The target, L-2,4-diaminobutyric acid acetyltransferase from Actinomycetes: MNDPRTPLATLRTPRPADAPAVWRLVRDSDILDTNSLYYYHLWFRDFAATSVVAETDDGQVIGFVTAYIRPSRPDTLMAWQSAVDPAHRAPGLATRMMHELADRAAGLGATCVETTVNPGNRAVALMLRRFAHERGLDVHTEVLFTAEDFAGDEGHEAHPPEVLYRMTPAVPAPVPAASDSASASASDSASAPAPAVAAHAR

The starting binder, a 118-residue nanobody: EVQLVESGGGVVQPGRSLRLSCAASGFTLRYYSLHWVRQAPGKGLEWIGNIDVEGITKYNPSLKSLVTISRDDSTNTLYLQMNSLRAEDTAIYYCARIELYERYTVYWGKGTLVTVSS

This is the structural model for those sequences.
Amino acid sequence: MNDPRTPLATLRTPRPADAPAVWRLVRDSDILDTNSLYYYHLWFRDFAATSVVAETDDGQVIGFVTAYIRPSRPDTLMAWQSAVDPAHRAPGLATRMMHELADRAAGLGATCVETTVNPGNRAVALMLRRFAHERGLDVHTEVLFTAEDFAGDEGHEAHPPEVLYRMTPAVPAPVPAASDSASASASDSASAPAPAVAAHAR
Amino acid sequence: EVQLVESGGGVVQPGRSLRLSCAASGFTLRYYSLHWVRQAPGKGLEWIGNIDVEGITKYNPSLKSLVTISRDDSTNTLYLQMNSLRAEDTAIYYCARIELYERYTVYWGKGTLVTVSS
């Protein structure tokens, strides 16, 4: 009888040579939006430091998270896309990858983590809230993109909204009249290094 | 245009319950984090609680047993139920929509006055 324990995997920074393996994970998924192989080659050249791969003892890539520090908001790591190989399904692997990224992001001055989730992906939503709790973070949600924002995408007449999950040390209390409580300079500099992993970062 | 309009305020006796409404127009309120906040005379803002996109509520610990936040997606309306009202619950009550993606931005309702007086 198989033990439901996390599979043995080493987490590491991706290399450009990982791009084909990650591309195949996404291609073979029934769920994730596909990108060209060129996209992953560039990502692992330019954004490797904020990304992670999970590798078995025999060198198979079984999971990844592509992520970046937002240029317009550099206190924030955006977890863009992630997947775990279904054949290596393990309850803790996605969470381990996100903790690794949160720790690296904190070293780069990013204390807030964002990702997007489609409504109805309850497993990911619960994982994100548990992960935020483990890091002592508050969760803020808002729709980042509505279904209407995807109008005209071929074959996606009913594309669901993309819900932003922002995990941050504290969601600011609202103020009357205007958002002048230093929100423009309200760095989320509070120590809160927990990114979330979405099985569908897009 | 994004609008939030509170109603249901007024004069109420101590010990009674009151339900405030916040009608939203110009947006689908279920897609946002919605908050209730109050300001008593001469005091600063006090956060009451929120309901998020997934329907999860959180409350100010000092008010948790006294209030309930809910929403009705079919009428695009946010609610605040307040129980066992006391004189110190006299305040202007606001609903608010908060956005954090680009920067901290708050869309305020107009407020509704609740006066708890015998």
């Amino acid at each position: 009888m198989n033990d439901p324990r996390t599979p043995l995997a080493t987490l590491r920074t991706p290399r450009p040579a990982d791009a084909p393996a990650v591309w195949r994970l996404v291609r073979d998924s029934d769920i994730l939006d596909t990108n060209s192989l060129y996209y992953y080659h560039l990502w692992f050249r330019d954004f490797a430091a904020t990304s992670v791969v999970a590798e078995t003892d025999d060198g198979q890539v079984i999971g990844f998270v592509t992520a970046y520090i937002r240029p317009s908001r550099p206190d924030t790591l955006m977890a863009w896309q992630s997947a775990v190989d279904p054949a290596h399904r393990a309850p803790g692997l996605a969470t381990r990858m996100m903790h690794e990224l949160a720790d690296r992001a904190a070293g780069l001055g990013a204390t807030c983590v964002e990702t997007t989730v489609n409504p109805g992906n309850r497993a990911v939503a619960l994982m994100l809230r548990r992960f935020a709790h483990e890091r002592g973070l508050d969760v803020h949600t808002e729709v980042l993109f509505t279904a209407e924002d995807f109008a005209g995408d071929e074959g996606h007449e009913a594309h669901p909204p993309e819900v932003l999950y922002r995990m941050t040390p504290a969601v600011p209390a609202p103020v009357p009249a205007a958002s002048d409580s230093a929100s423009a300079s309200a760095s989320d500099s509070a120590s809160a290094p927990a990114p979330a992993v979405a099985a569908h970062a897009r | 245009e994004v609008q939030l309009v509170e109603s249901g305020g007024g004069v109420v006796q101590p010990g009674r319950s009151l339900r405030l409404s916040c009608a939203a127009s110009g947006f689908t309120l279920r897609y946002y984090s919605l908050h209730w906040v109050r300001q008593a005379p001469g005091k600063g803002l006090e956060w009451i609680g929120n309901i998020d996109v997934e329907g999860i509520t959180k409350y100010n610990p000092s008010l948790k047993s006294l209030v309930t936040i809910s929403r009705d997606d079919s009428t695009n309306t946010l609610y605040l139920q307040m129980n066992s009202l006391r004189a110190e619950d006299t305040a202007i009550y606001y609903c608010a929509r908060i956005e954090l993606y680009e920067r901290y931005t708050v869309y305020w309702g107009k407020g509704t006055l609740v006066t708890v007086s015998s």

The site centres on a target strand running through H140, T141, E142 and V143, with a helix bearing R129 and a proline-rich loop around P174 nearby. All three nanobody binding loops (CDR1 to CDR3) take part, as does the framework. Numbering is sequential along each chain, not by antibody convention.

Structures and binding outcomes here are all computed predictions, not measurements. Each variant is built on the best design so far, the baseline, and compared with it.

## Y31N and S33E

In CDR1, Y31 rests on target V143 and pairs with its backbone, while S33 grazes target H140 and T141. Will these substitutions let the binder engage more strongly?

Prediction: No, far less strongly. No reliable pose emerges. Losing the tyrosine's packing may contribute, but neither substitution is isolated.

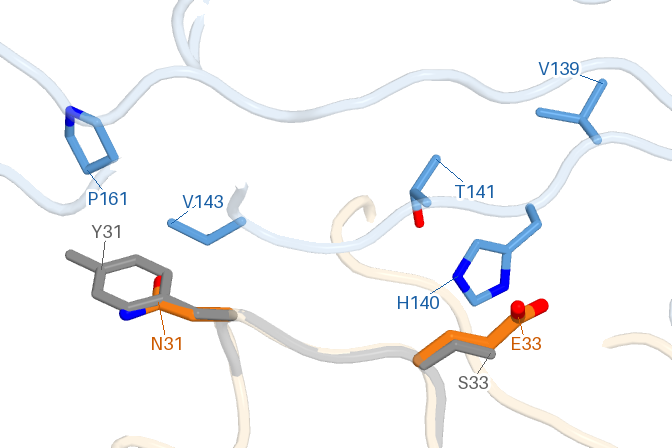
Y31N and S33E laid onto the baseline pose near target H140, T141 and V143, with old side chains gray, new ones orange and target residues blue. Throughout, dashed lines are the polar contacts of just the one model drawn; some don't hold up in repeat predictions, and the text doesn't count them.

## S33Y, I56F, I98V and Y101R

Besides the lightly engaged S33, this changes I56, against target R129; I98, against target H140 and P174; and Y101, against target R70, E114, L144 and L164. Does binding drop?

Prediction: Yes, it drops sharply. The binder's placement becomes uncertain. An arginine near target R70 and R73 might be repelled, one of several possible causes.

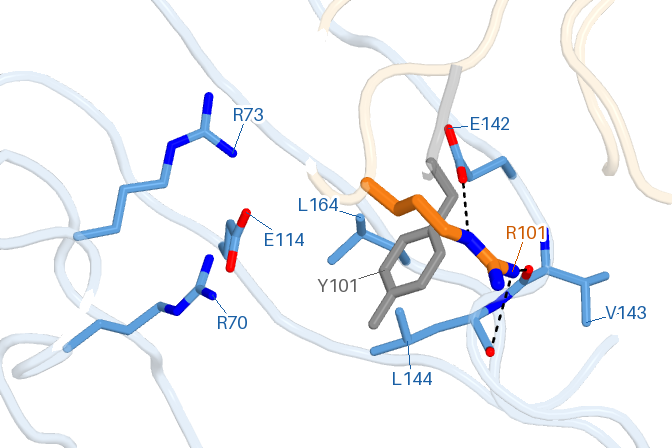
Y101R with target R70, R73, E114 and L144.

## S33N, V53Q, E99K and V106Q

V53 sits against target T141, E142 and V163, and V106 against target P174; S33 and E99 only brush the strand. Does this variant bind better?

Prediction: No, much worse. There is no dependable pose, though making two greasy contacts polar is a plausible cost.

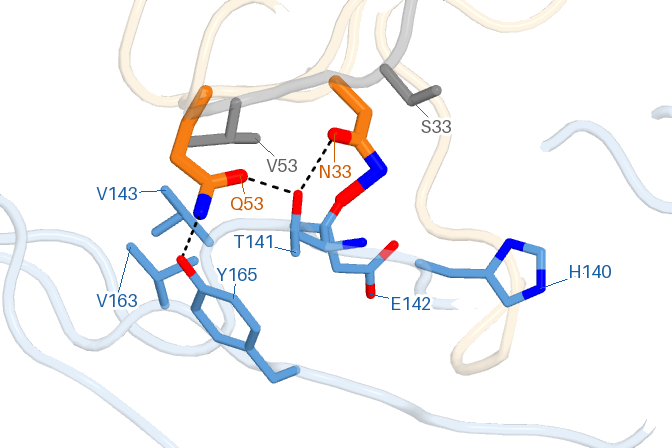
V53Q and S33N with target H140, T141, E142 and V163.

## I98F

In CDR3, I98 lies against target H140 and P174. Would phenylalanine tighten or loosen the grip?

Prediction: Loosen it, greatly. The model finds no convincing arrangement, suggesting that the larger ring fits poorly among this baseline's other residues.

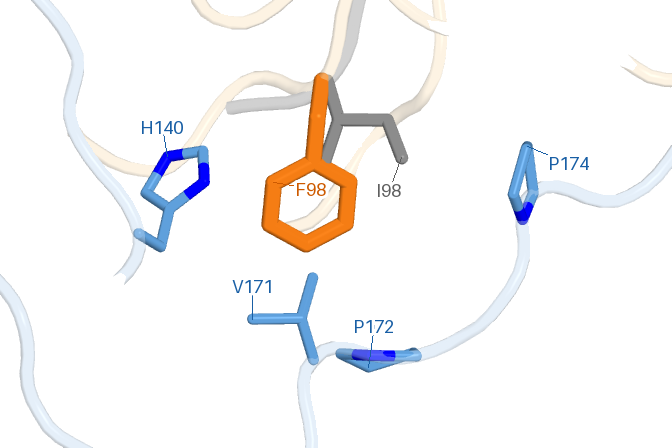
I98F laid onto the baseline pose near target H140 and P174.

## Y101W

Y101 nestles among target R70, E114, L144 and L164, its backbone hydrogen-bonding to target R70 and R73. Will tryptophan let the binder engage more strongly?

Prediction: No, much less strongly. The complex is poorly defined; the double ring may be too bulky here.

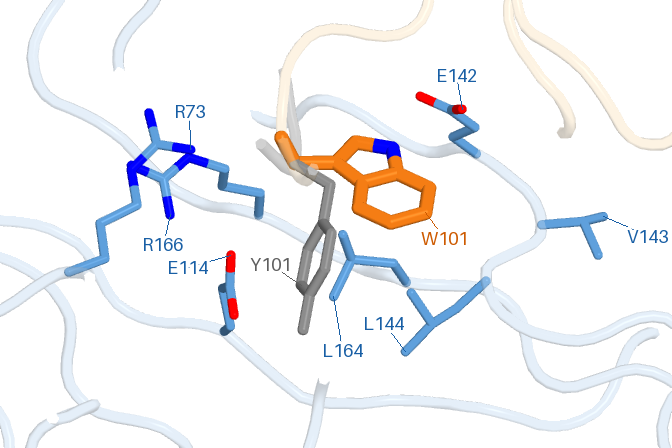
Y101W with target R73, E114, L144 and L164.

## E99H, L100Y, Y104L and T105S

L100 leans on target H140, R166, V171 and P172, and Y104 hydrogen-bonds to the backbone of target A173. E99 and T105 make little or no contact. Does binding drop?

Prediction: Yes, steeply. Without a trustworthy pose, crowding at binder position 100 and loss of the Y104 hydrogen bond remain guesses.

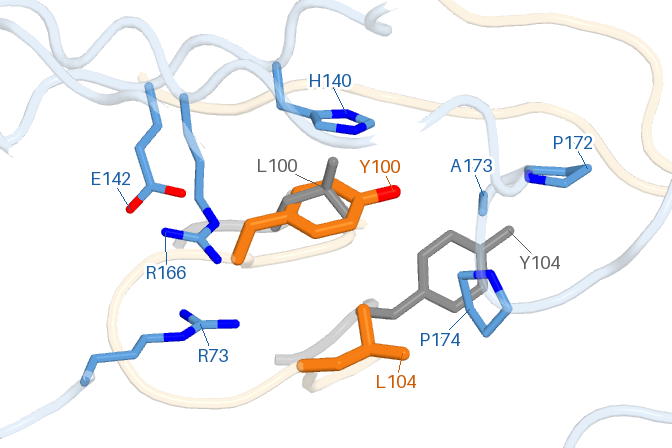
L100Y and Y104L with target H140, R166, P172 and A173.

## E99H and T105D

E99 skims target H140 and E142, and T105 has no lasting contact. Does the binder bind better with this pair?

Prediction: No, far worse. No clear pose forms, and the sparse original contacts do not explain why.

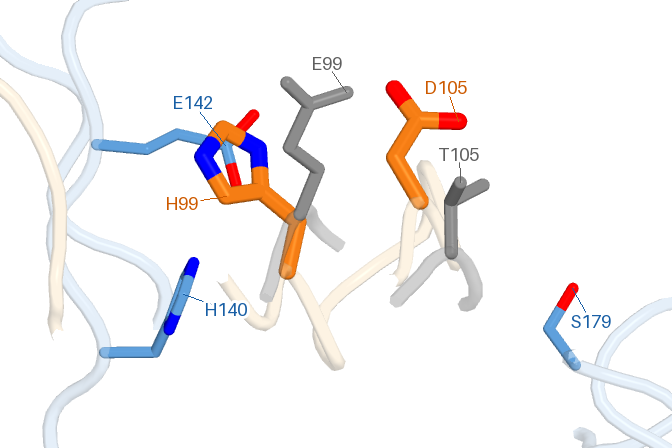
E99H and T105D laid onto the baseline pose near target H140, E142 and S179.

## S33E, D52Q, I98F and Y101K

In CDR2, D52 forms a salt bridge with target R129. S33 grazes the strand, I98 meets target H140 and P174, and Y101 covers the patch around target R70 and L144. Would replacing all four tighten or loosen the grip?

Prediction: Tighten it, and this variant replaces the starting design as the baseline.

In a shifted pose, E33 hydrogen-bonds to target H140 and the T141 backbone, and Q52 to target R129, T141 and the V139 backbone. F98 lies against target H140, and K101 against target E142 and L144. Binder V37 loses touch with target P174.

I98F was harmful alone and S33E appeared in a losing pair, so their value probably depends on their companions or the new pose.

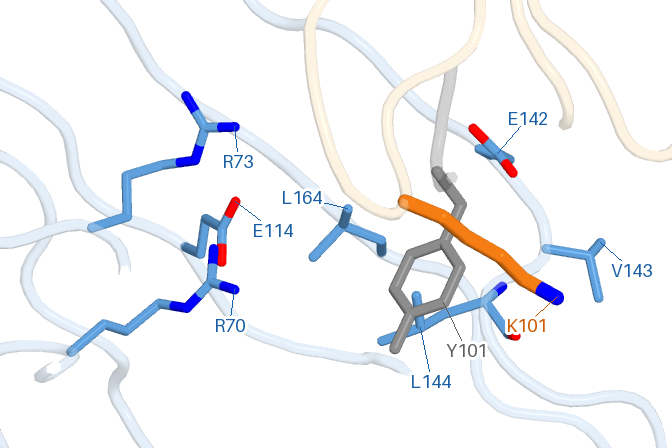
Y101K with target R70, R73, E142 and L144.

## E33N and Y104T

E33 holds target H140 and the T141 backbone, while Y104 now hydrogen-bonds to target R166. Will these substitutions strengthen the engagement?

Prediction: No, they weaken it greatly. The pose becomes unreliable, perhaps because the shorter side chains cannot reach those partners.

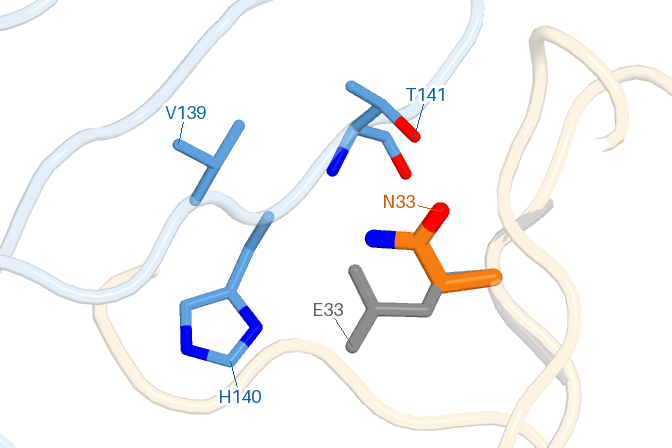
E33N laid onto the baseline pose near target V139, H140 and T141.

## E33D and L100R

E33 bonds to the strand, and L100 presses on target H140, T141, E142 and L164. Does binding drop with this variant?

Prediction: Yes, a long way. No settled pose results. Aspartate keeps the charge but may fall short, while arginine could be repelled by target R166.

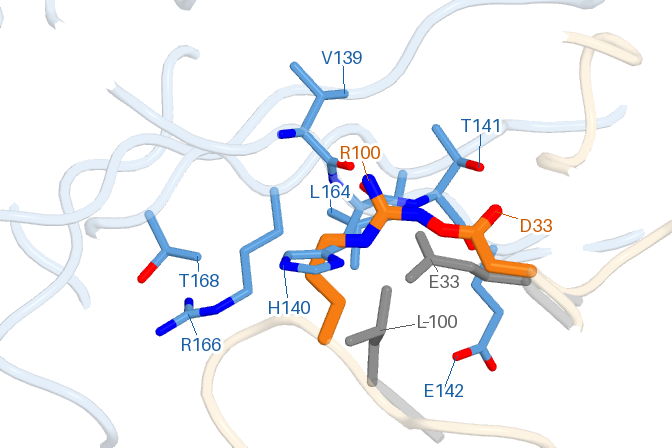
L100R and E33D laid onto the baseline pose near target H140, T141 and R166.

## Y32N, R103L, T105I and Y107N

Y32 rests on target E142. R103, T105 and Y107 only brush the target, at R73, A192 and A184/S185 respectively. Does this variant bind better?

Prediction: No, much worse. The binder cannot be placed reliably. Y32's lost packing is one suspect; an altered CDR3 shape is another.

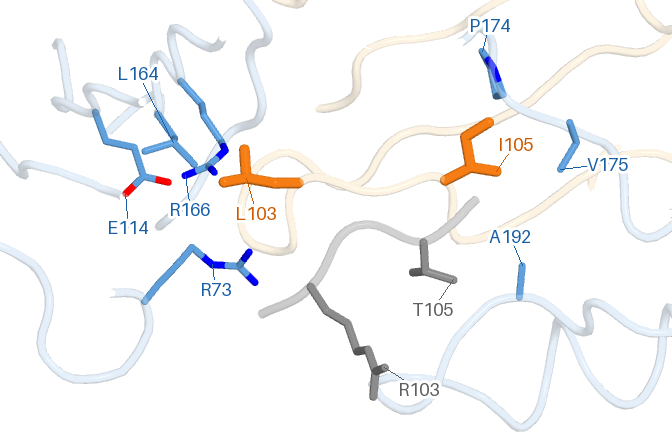
R103L and T105I laid onto the baseline pose near target R73 and A192.

## L100I

L100 contacts target H140, T141, E142 and L164, its backbone hydrogen-bonding to that glutamate. Would isoleucine tighten or loosen the grip?

Prediction: Tighten it, so L100I joins the baseline. I100 keeps the same partners, but the pose adjusts and binder K101 gains a backbone hydrogen bond to target E142. Branching closer to the backbone may help shape the loop against the strand.

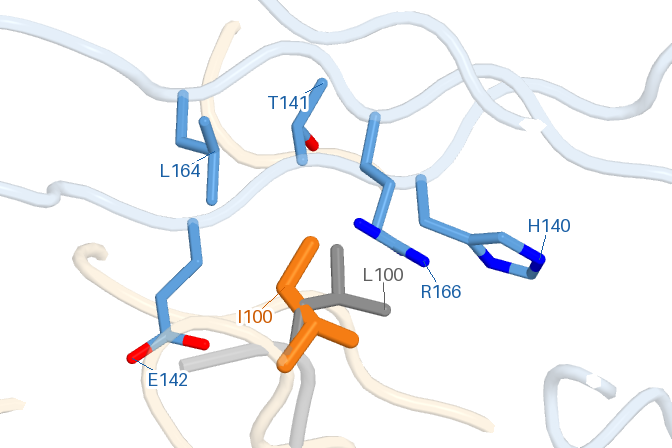
L100I with target H140, T141, E142 and L164.

## E33N, V53Y, K58Y and Y107F

E33 and V53 both hydrogen-bond to target T141, and V53 also tucks against target E142 and V163. K58 and Y107 lack stable contacts. Will this variant engage more strongly?

Prediction: No, far less strongly. No credible pose appears. Shortening E33 or crowding the valine's niche could each disturb the hold on the strand.

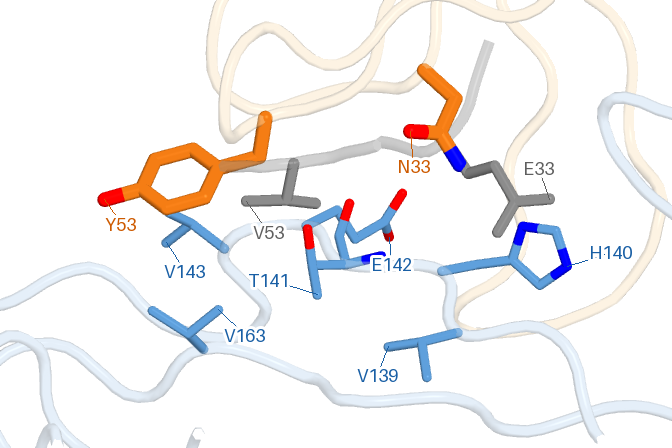
V53Y and E33N with target H140, T141, E142 and V163.

## R103S and T105L

Neither R103 nor T105 touches the target consistently in this baseline. Does binding drop when both change?

Prediction: No, it holds about steady, and the baseline stays. As the pose moves, S103 hydrogen-bonds to target R73 and I100 reaches target R166, but K101 loses its contacts with target E142, including a salt bridge. The gains and losses may cancel.

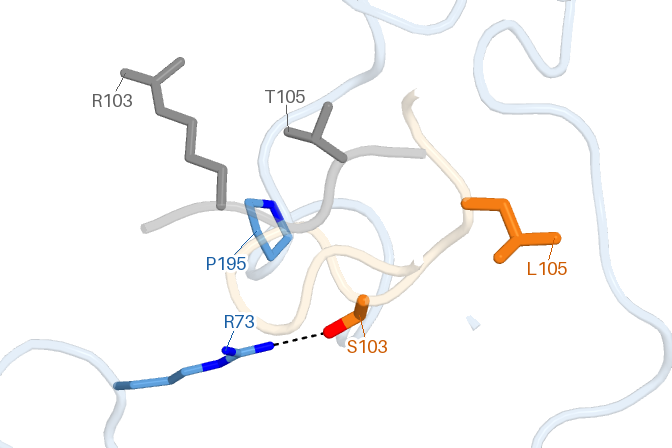
T105L and R103S, with the old binder laid onto the new pose, near target R73 and P195.

## I56F and E99D

I56 leans on target R129, while E99 sits near the like charge of target E142. Does the binder bind better with these substitutions?

Prediction: Yes, better, and both are kept. F56 spreads across target R122, A125, L126 and R129. In the shifted pose, K58 forms a salt bridge with target D138 and E54 bonds to the backbone of target G120. Q52 lets go of target T141, and K101 loses its salt bridge.

The ring plausibly suits the helix's nonpolar side chains and arginine stems. D99 remains near target E142, however, and its share cannot be separated.

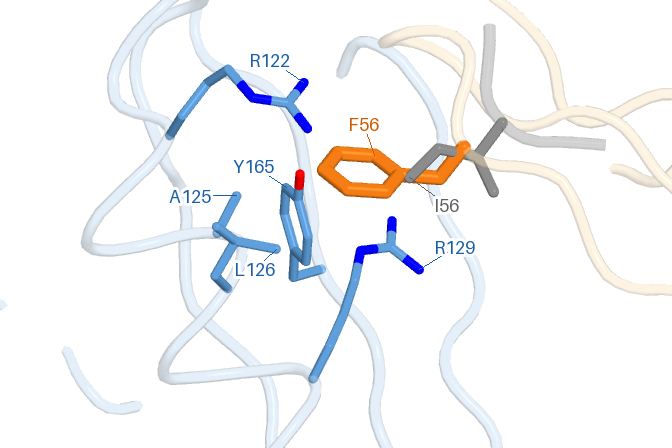
I56F with target R122, A125, L126 and R129.

## What the predictions favor

The best design carries S33E, D52Q, I56F, I98F, E99D, L100I and Y101K. Its interface is confidently modelled, and it is predicted to bind far better than the start.

Its sequence: EVQLVESGGGVVQPGRSLRLSCAASGFTLRYYELHWVRQAPGKGLEWIGNIQVEGFTKYNPSLKSLVTISRDDSTNTLYLQMNSLRAEDTAIYYCARFDIKERYTVYWGKGTLVTVSS

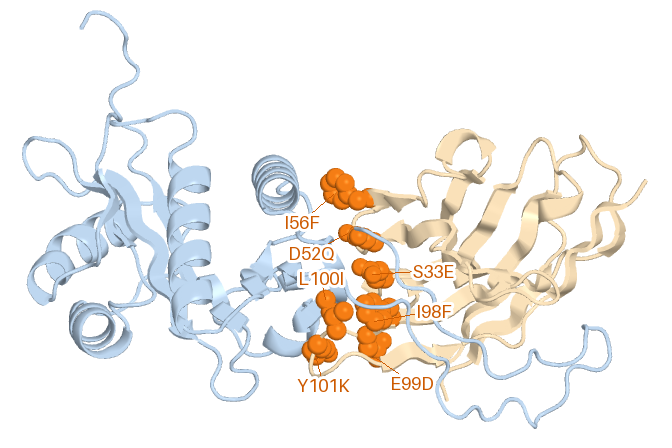
The final complex, target pale blue and binder pale orange, with side chains that differ from the start as orange spheres.

The predictions favor a binder that lines the target's V139 to V143 strand with hydrogen bonds. Binder Y31, V53, I100 and K101 supply them through their backbones, and E33 and Q52 through long polar side chains. Compact, branched hydrophobic residues suit positions 53 and 100, with isoleucine over leucine at 100 the only gain traced to a single substitution.

Around that core, the favored design places aromatic F56 on the target helix, Y32 on target E142, F98 on target H140 and Y104 on target R166. Lysines at 58 and 101 face target D138 and E142, while V106 and W108 cover target P174.

Avoid tryptophan at binder position 101, and phenylalanine at 98 without its accompanying substitutions. Be wary of shortening E33, enlarging residues 53 and 100, or replacing the tyrosines at 31, 32 and 104, though those warnings come only from combined substitutions.